Changing a minibinder against a bacterial YHS domain-containing protein

The target is a bacterial YHS domain-containing protein, and the sequence used here may be a single domain of it. Its binding site combines a hydrophobic helix face, an extended loop with exposed backbone, and a strand bearing glutamate, threonine and tyrosines.

Target sequence: MAFVQGPEIWLNQLGVSVPCVVKTDRPAMLDEAHRVFINYETYYLADAEALATFRAAPWRFTGKVTDPVSNVRFEPDGDSPRRTHKGRLFYFATAEHAETFAREPGAYATPVVPYAGRM

Starting minibinder, 70 residues: SLNRFYRKLKKRLEKLKRENPNVTIEIRPEGSPYNVTGISITLVSKKYAADAQRVLNKVMRIIEEIMREQ

Modelled complex:
Amino acid sequence: MAFVQGPEIWLNQLGVSVPCVVKTDRPAMLDEAHRVFINYETYYLADAEALATFRAAPWRFTGKVTDPVSNVRFEPDGDSPRRTHKGRLFYFATAEHAETFAREPGAYATPVVPYAGRM
Amino acid sequence: SLNRFYRKLKKRLEKLKRENPNVTIEIRPEGSPYNVTGISITLVSKKYAADAQRVLNKVMRIIEEIMREQ
């Protein structure tokens, strides 16, 4: 029951520590207010300043992400095609993949393979 | 008590550690050996902070899977 509402519920019940993806010498705040979704992944930030920095240019901090259409991992940059679906940002390796996503975002926005299987 | 949950999680995290050598994964039980009352997990990467956060996402899915089994 609690595990269907979001990942932060477990983090609040466990003592989990991970660095902020922007301010890497500081711990991330592990709650909904400090969370950003990019390409099937969540990223946690330390504070409002780190959030703003991350949102301005997420590609600078995410490393490789999974193209939702091809399932190939790639490193996004400032020119990478991108789409937003239900407030979540997705980067694509090619403009063709961004177009494919845009025709049916619901088909690609949720991964069909669990994260454990996406190594 | 979280004893059974801790044992399952620790076992699953050993595989995750082998698969992600660039991320240090530490898991520590709190309480006593007979009554685990909390679990601490620390994730650190020296090269890309995003790698530690990606591993966190995998840890979250593992926790979800264990909870579904119970």

None of these binders has been made or tested, so all structures and effects on binding are predictions.

In the starting model, Ile41 and Leu43 on the binder's second strand form backbone hydrogen bonds with the target loop at Gly15 and Ser17. The binder's second helix supplies most other contacts, from Ala49 against target Val21 to Ile63 against target Trp10 and Leu14. Each design is compared with the parent sequence, meaning the best one so far.

Gln53Arg, in the second helix, is predicted to weaken binding greatly. The glutamine lies against target Val18, Val21, Tyr43 and Tyr44 and hydrogen-bonds to the backbone of Pro19 and Tyr44. With arginine, the binder cannot be placed reliably. A neutral amide can both donate and accept hydrogen bonds, and a longer, charged side chain probably cannot fit the same space or satisfy the same partners. Gln53 stays.

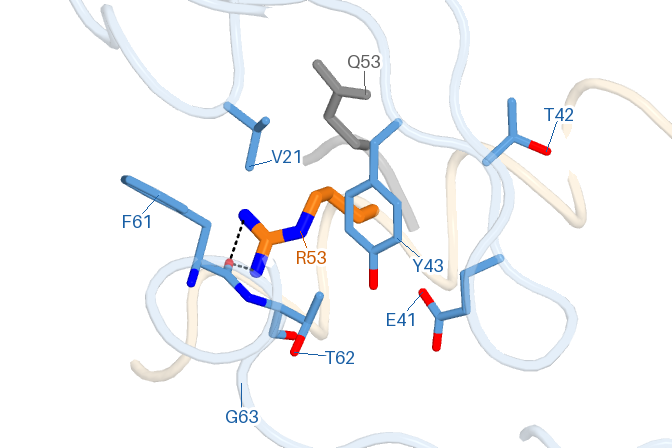
Gln53Arg, with the old side chain in gray, the new one in orange and target residues, including Val21, Tyr43 and Phe61, in blue. Dashes in these pictures mark polar contacts in a single prediction; the text counts only contacts that most of the models share.

Glu64Ser, farther along that helix, leaves predicted binding about the same. Both side chains only graze target Trp10, so shortening this one and removing its charge appears to cost little. Binder Arg61 also loses contact with target Tyr115, without evident penalty. The substitution is not kept.

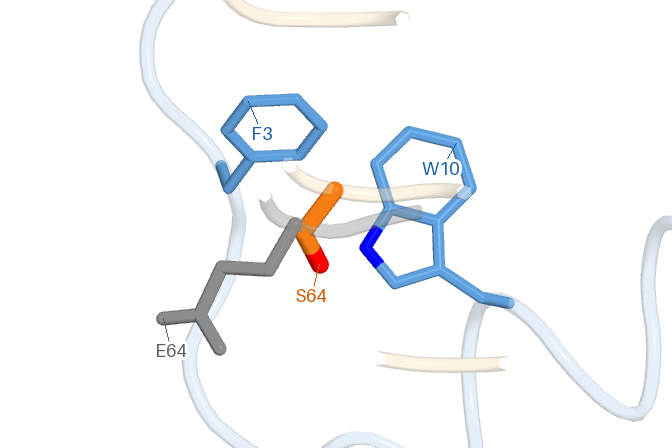
Glu64Ser with target Phe3 and Trp10.

Tyr48Ser, in the loop before the second helix, gives a much better predicted binder. Neither residue makes lasting contact with the target. Nearby, binder Ala49 gains contact with target Pro19 and binder Leu56 with Val18, while Gln53 loses target Tyr43 and Arg54 loses its hydrogen bond to the target Thr62 backbone. Serine often suits the start of a helix and may let this one settle differently, though the contacts do not establish the cause. Ser48 enters the parent sequence.

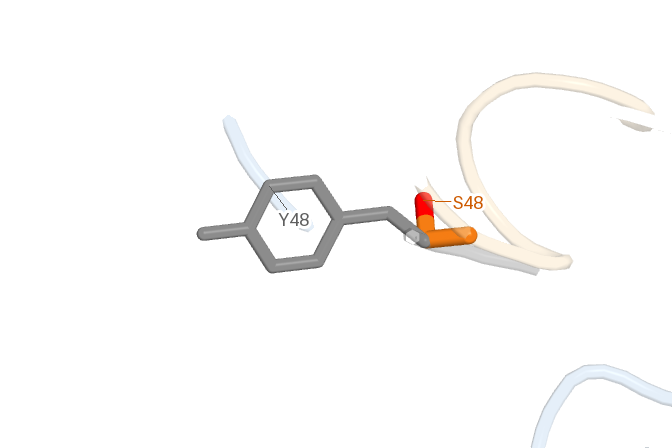
Tyr48Ser, with no target residue near enough to be drawn.

With Arg61His in the second helix, predicted binding is essentially unchanged. In this parent sequence the arginine only brushes target Tyr40, and histidine finds no consistent partner. There seems to be little interaction to lose, and Arg61 is retained.

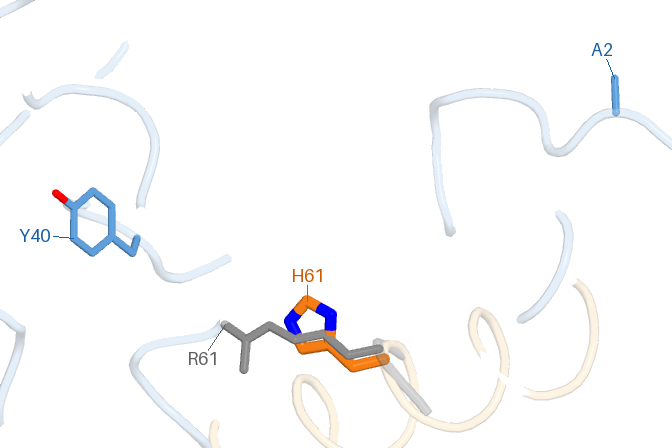
Arg61His with target Ala2 and Tyr40.

Gln53Arg, now made alongside Ser48, is expected to give a far weaker binder. The glutamine here contacts target Val18, Val21 and Tyr44 and still bonds to the backbone of Pro19 and Tyr44, whereas the arginine design again has no dependable placement. The altered binder loop apparently does nothing to accommodate arginine, and the parent sequence stands.

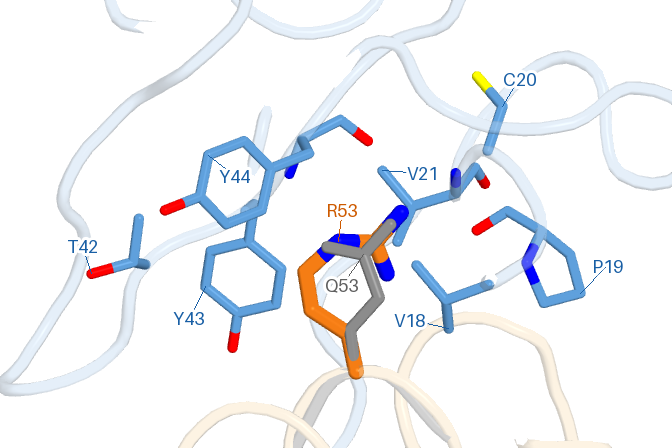
Gln53Arg laid onto the earlier design's pose, with target Val18, Pro19, Val21 and Tyr44.

Ile39Leu, in the second strand, is predicted to strengthen binding. Both isomers rest against target Leu14, and the only change elsewhere is that binder Ala49 loses contact with target Vaal21. Moving the side chain's branch away from the backbone may improve the hydrophobic fit, but the contacts alone do not explain the gain. Leu39 is carried forward with Ser48.

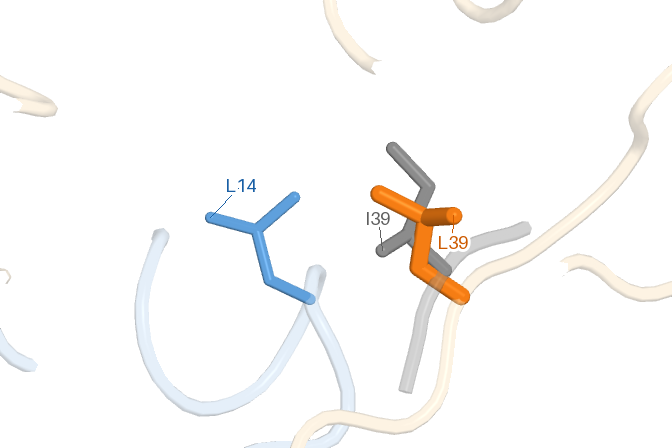
Ile39Leu with target Leu14.

When Leu39Lys and Gln53Arg are combined, the modelled interface deteriorates sharply. No reliable bound arrangement emerges to replace the contact of Leu39 with target Leu14 or the hydrogen bonds of Gln53. Both substitutions bring positive charge toward largely nonpolar surfaces. Since Gln53Arg is so damaging alone, this design says little about lysine at position 39. Neither is kept.

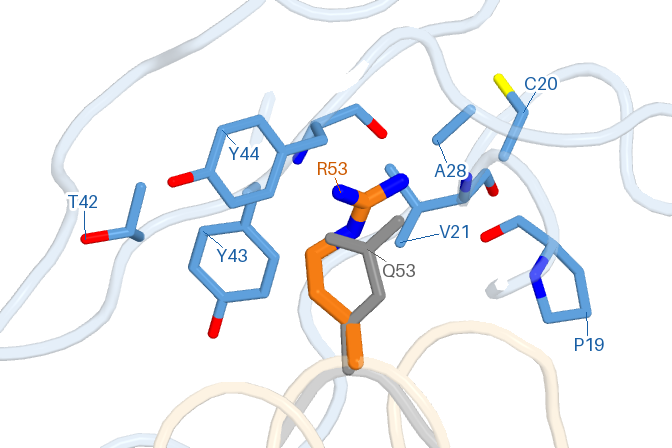
Gln53Arg superimposed on the earlier design's pose, with target Pro19, Val21, Tyr43 and Tyr44.

Ala50Leu with Met67Leu, at opposite ends of the second helix, makes a poorer predicted binder. Leu50 keeps the alanine's contact with target Thr62 and also reaches Tyr43, while Leu67 meets target Trp10 as methionine does. Binder Ala52 gains target Pro19, and binder Arg54 gains packing and a salt bridge with target Glu41. These added contacts do not account for the decline, and neither substitution can be blamed separately. Both are dropped.

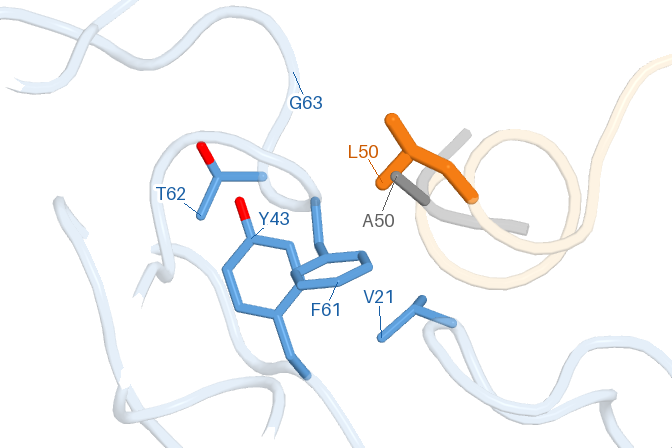
Ala50Leu with target Val21, Tyr43, Phe61 and Thr62.

Predicted binding is weaker with Ala52Ser, in the second helix. Either residue sits just at the edge of target Val18 and Pro19, and binder Gln53 regains contact with target Tyr43. One possible explanation is that a hydroxyl beside these nonpolar groups gives up some hydration without finding a hydrogen-bond partner. Ala52 remains.

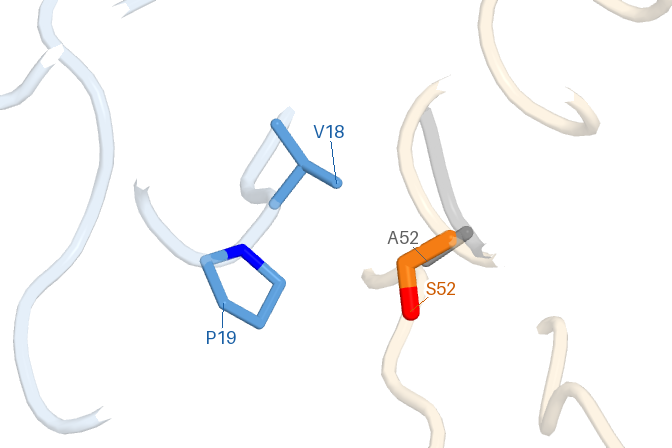
Ala52Ser with target Val18 and Pro19.

Ile41Val, in the second strand, is predicted to weaken binding. Valine preserves the contact with target Val16 and the backbone hydrogen bond to Ser17, but the bond to Gly15 disappears. Both residues suit a strand, yet valine is one carbon smaller and may fill the space beside the target loop less well. The parent sequence keeps Ile41.

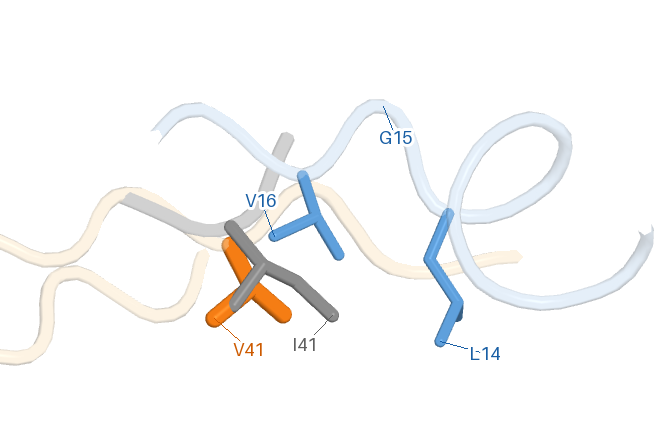
Ile41Val with target Leu14, Gly15 and Val16.

With Arg54Tyr and Asn57Leu, a turn apart on the second helix, the modelled interface improves. Arg54 holds its positive charge close to target Arg73, whereas tyrosine lies against both Arg73 and Glu41. Leu57 retains the asparagine's contacts with target Glu41 and Thr42 but gives up a hydrogen bond to the Thr42 backbone. Elsewhere, binder Ala52 gains target Pro19 and binder Ala50 loses target Thr62. Relief of charge repulsion and added nonpolar surface are both plausible causes, and their shares cannot be separated. Both substitutions join the parent sequence.

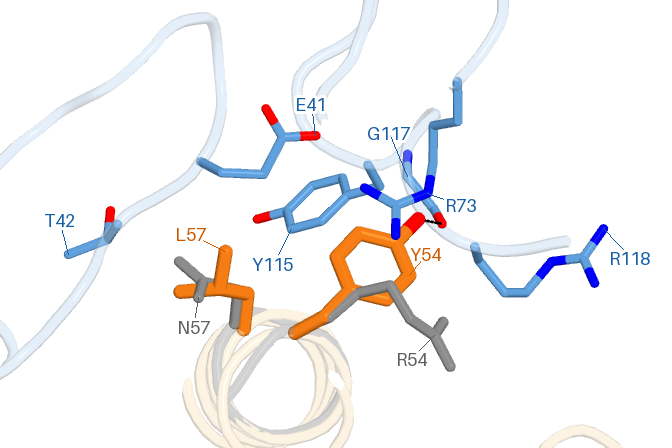
Arg54Tyr and Asn57Leu with target Glu41, Thr42, Arg73 and Tyr115.

Leu39Val with Ser40Asn, neighbours in the second strand, has no appreciable effect on predicted binding. Old and new residues alike only skim target Leu14 and Gly15, which may explain the tolerance. Binder Ala49 and Ala52 lose contact with target Pro19 without a clear net cost. The pair is not adopted.

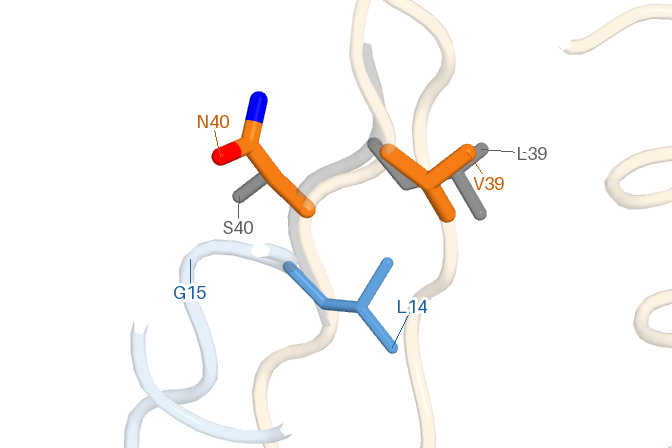
Leu39Val and Ser40Asn with target Leu14 and Gly15.

The design carrying Glu19Arg and Ile41Val is expected to be a weaker binder. Binder position 19, in the first helix, has no persistent target contact with either charge. Val41 touches target Val16 and this time keeps the backbone bonds to both Gly15 and Ser17. A lost hydrogen bond therefore cannot explain both valine designs. Reduced side-chain bulk could, although Arg19 may also contribute here. Neither substitution is retained.

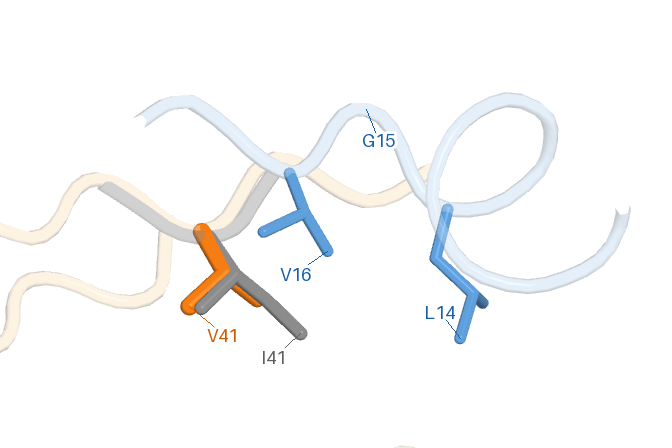
Ile41Val beside target Leu14, Gly15 and Val16.

Tyr54Asp makes predicted binding much weaker. The ring's packing against target Glu41 and Arg73 gives way to a salt bridge with Arg73. Aspartate offers far less surface, is costly to strip of water, and may be repelled by Glu41. Together with the arginine seen earlier, this suggests that a broad, neutral side chain suits this patch of mixed charge better than either charged residue. Tyr54 stays.

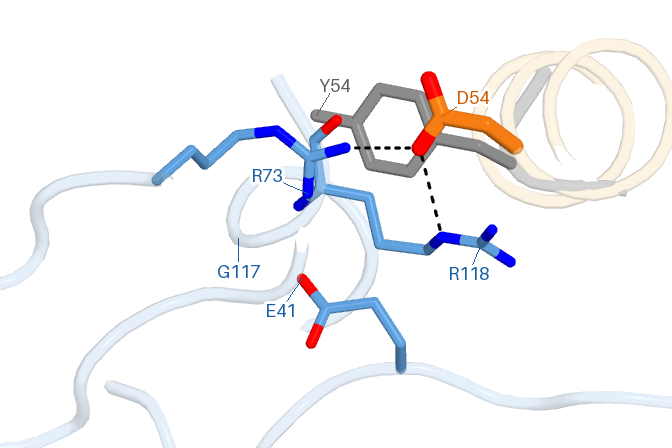
Tyr54Asp with target Glu41, Arg73, Gly117 and Arg118.

Met60Glu, in the second helix, yields a comparable predicted binder. Methionine contacts target Pro7 and Leu11. Glutamate keeps Pro7 and loses Leu11, but lies against target Arg118 and forms a salt bridge with it. The new ionic interaction may roughly offset the lost hydrophobic one. With no clear gain, Met60 is kept.

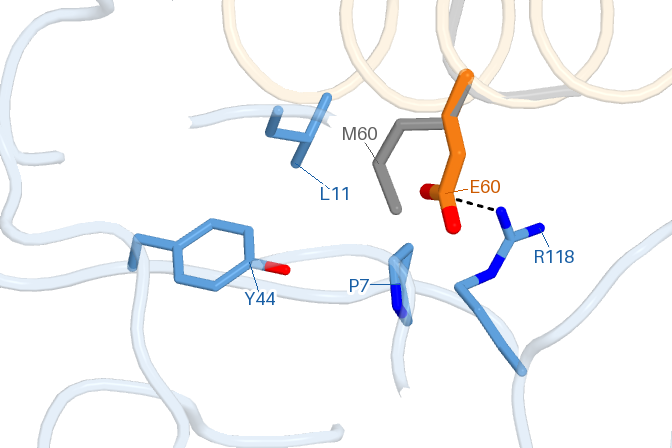
Met60Glu with target Pro7, Leu11, Tyr44 and Arg118.

Met60Leu, at the same position, is predicted to weaken binding. Leucine still meets target Pro7 and Leu11, while target Val16 exchanges its contact with binder Ile41 for one with Leu56. Because glutamate is tolerated, shape may matter more here than hydrophobicity: methionine and glutamate are both slender near the backbone, whereas leucine's earlier branch could disturb neighbouring packing. The parent sequence is unchanged.

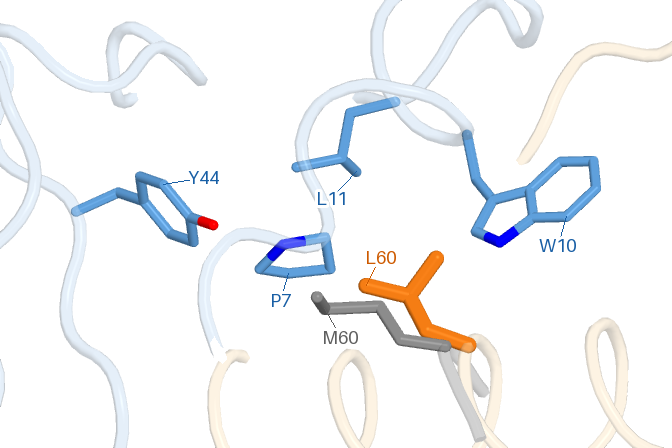
Met60Leu with target Pro7, Trp10, Leu11 and Tyr44.

With Gln53Ser, the modelled interface deteriorates. Serine touches target Tyr43 but loses the glutamine's contacts with Val18, Val21 and Tyr44 and its hydrogen bonds to the Pro19 and Tyr44 backbone. Binder Leu43 gains target Val18, and binder Tyr54 loses target Glu41. Serine is probably too short to bridge the target's loop and strand, though it is less disruptive than arginine. Gln53 is retained.

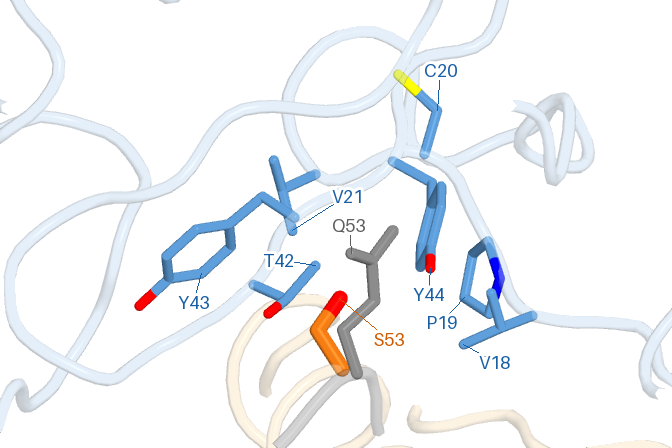
Gln53Ser with target Val18, Pro19, Val21, Tyr43 and Tyr44.

The best design overall carries Ile39Leu, Tyr48Ser, Arg54Tyr and Asn57Leu. It is a far better predicted binder than the starting minibinder, and its interface is modelled with confidence.

Final sequence: SLNRFYRKLKKRLEKLKRENPNVTIEIRPEGSPYNVTGLSITLVSKKSAADAQYVLLKVMRIIEEIMREQ

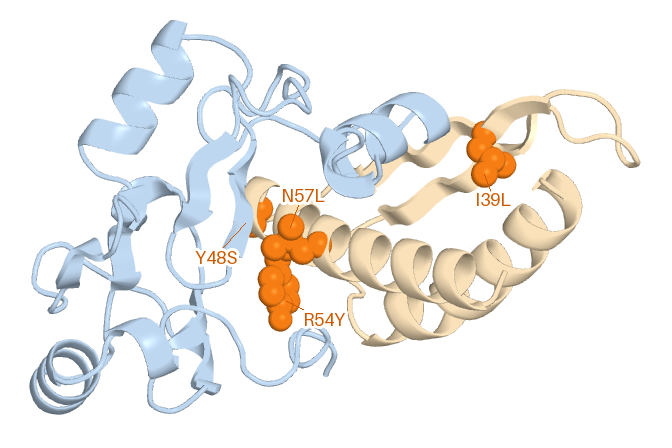
The whole final complex, with the target in pale blue, the binder in pale orange and side chains that differ from the start as orange spheres.

Against this target, the predictions favor a binder that pairs a strand with the exposed loop and lays a helix across the adjoining surface. On the strand, binder Ile41 and Leu43 supply the backbone hydrogen bonds to target Gly15 and Ser17, with isoleucine preferred over valine at 41. Leucine is favored over isoleucine at the more peripheral position 39. On the helix, Gln53 offers a neutral amide long enough to reach the backbone of target Pro19 and Tyr44, and Tyr54 offers an aromatic ring for target Glu41 and Arg73. Leucine at 57 is supported only in combination with that tyrosine.

Around these residues, the models favor small nonpolar side chains at binder positions 49 and 52 beside target Pro19. Larger hydrophobic ones complete the interface: Leu56 against target Val18 and Tyr44, Phe5 and Ile63 against Leu14, and Met67 against Trp10. Binder position 60 takes methionine or glutamate, serine is much preferred to tyrosine at 48 despite lying outside the interface, and positions 61 and 64 tolerate the substitutions tried. The predictions argue most strongly against arginine at 53 and aspartate at 54, and also against serine at 52 or 53, leucine at 60, and the pairing of leucines at 50 and 67.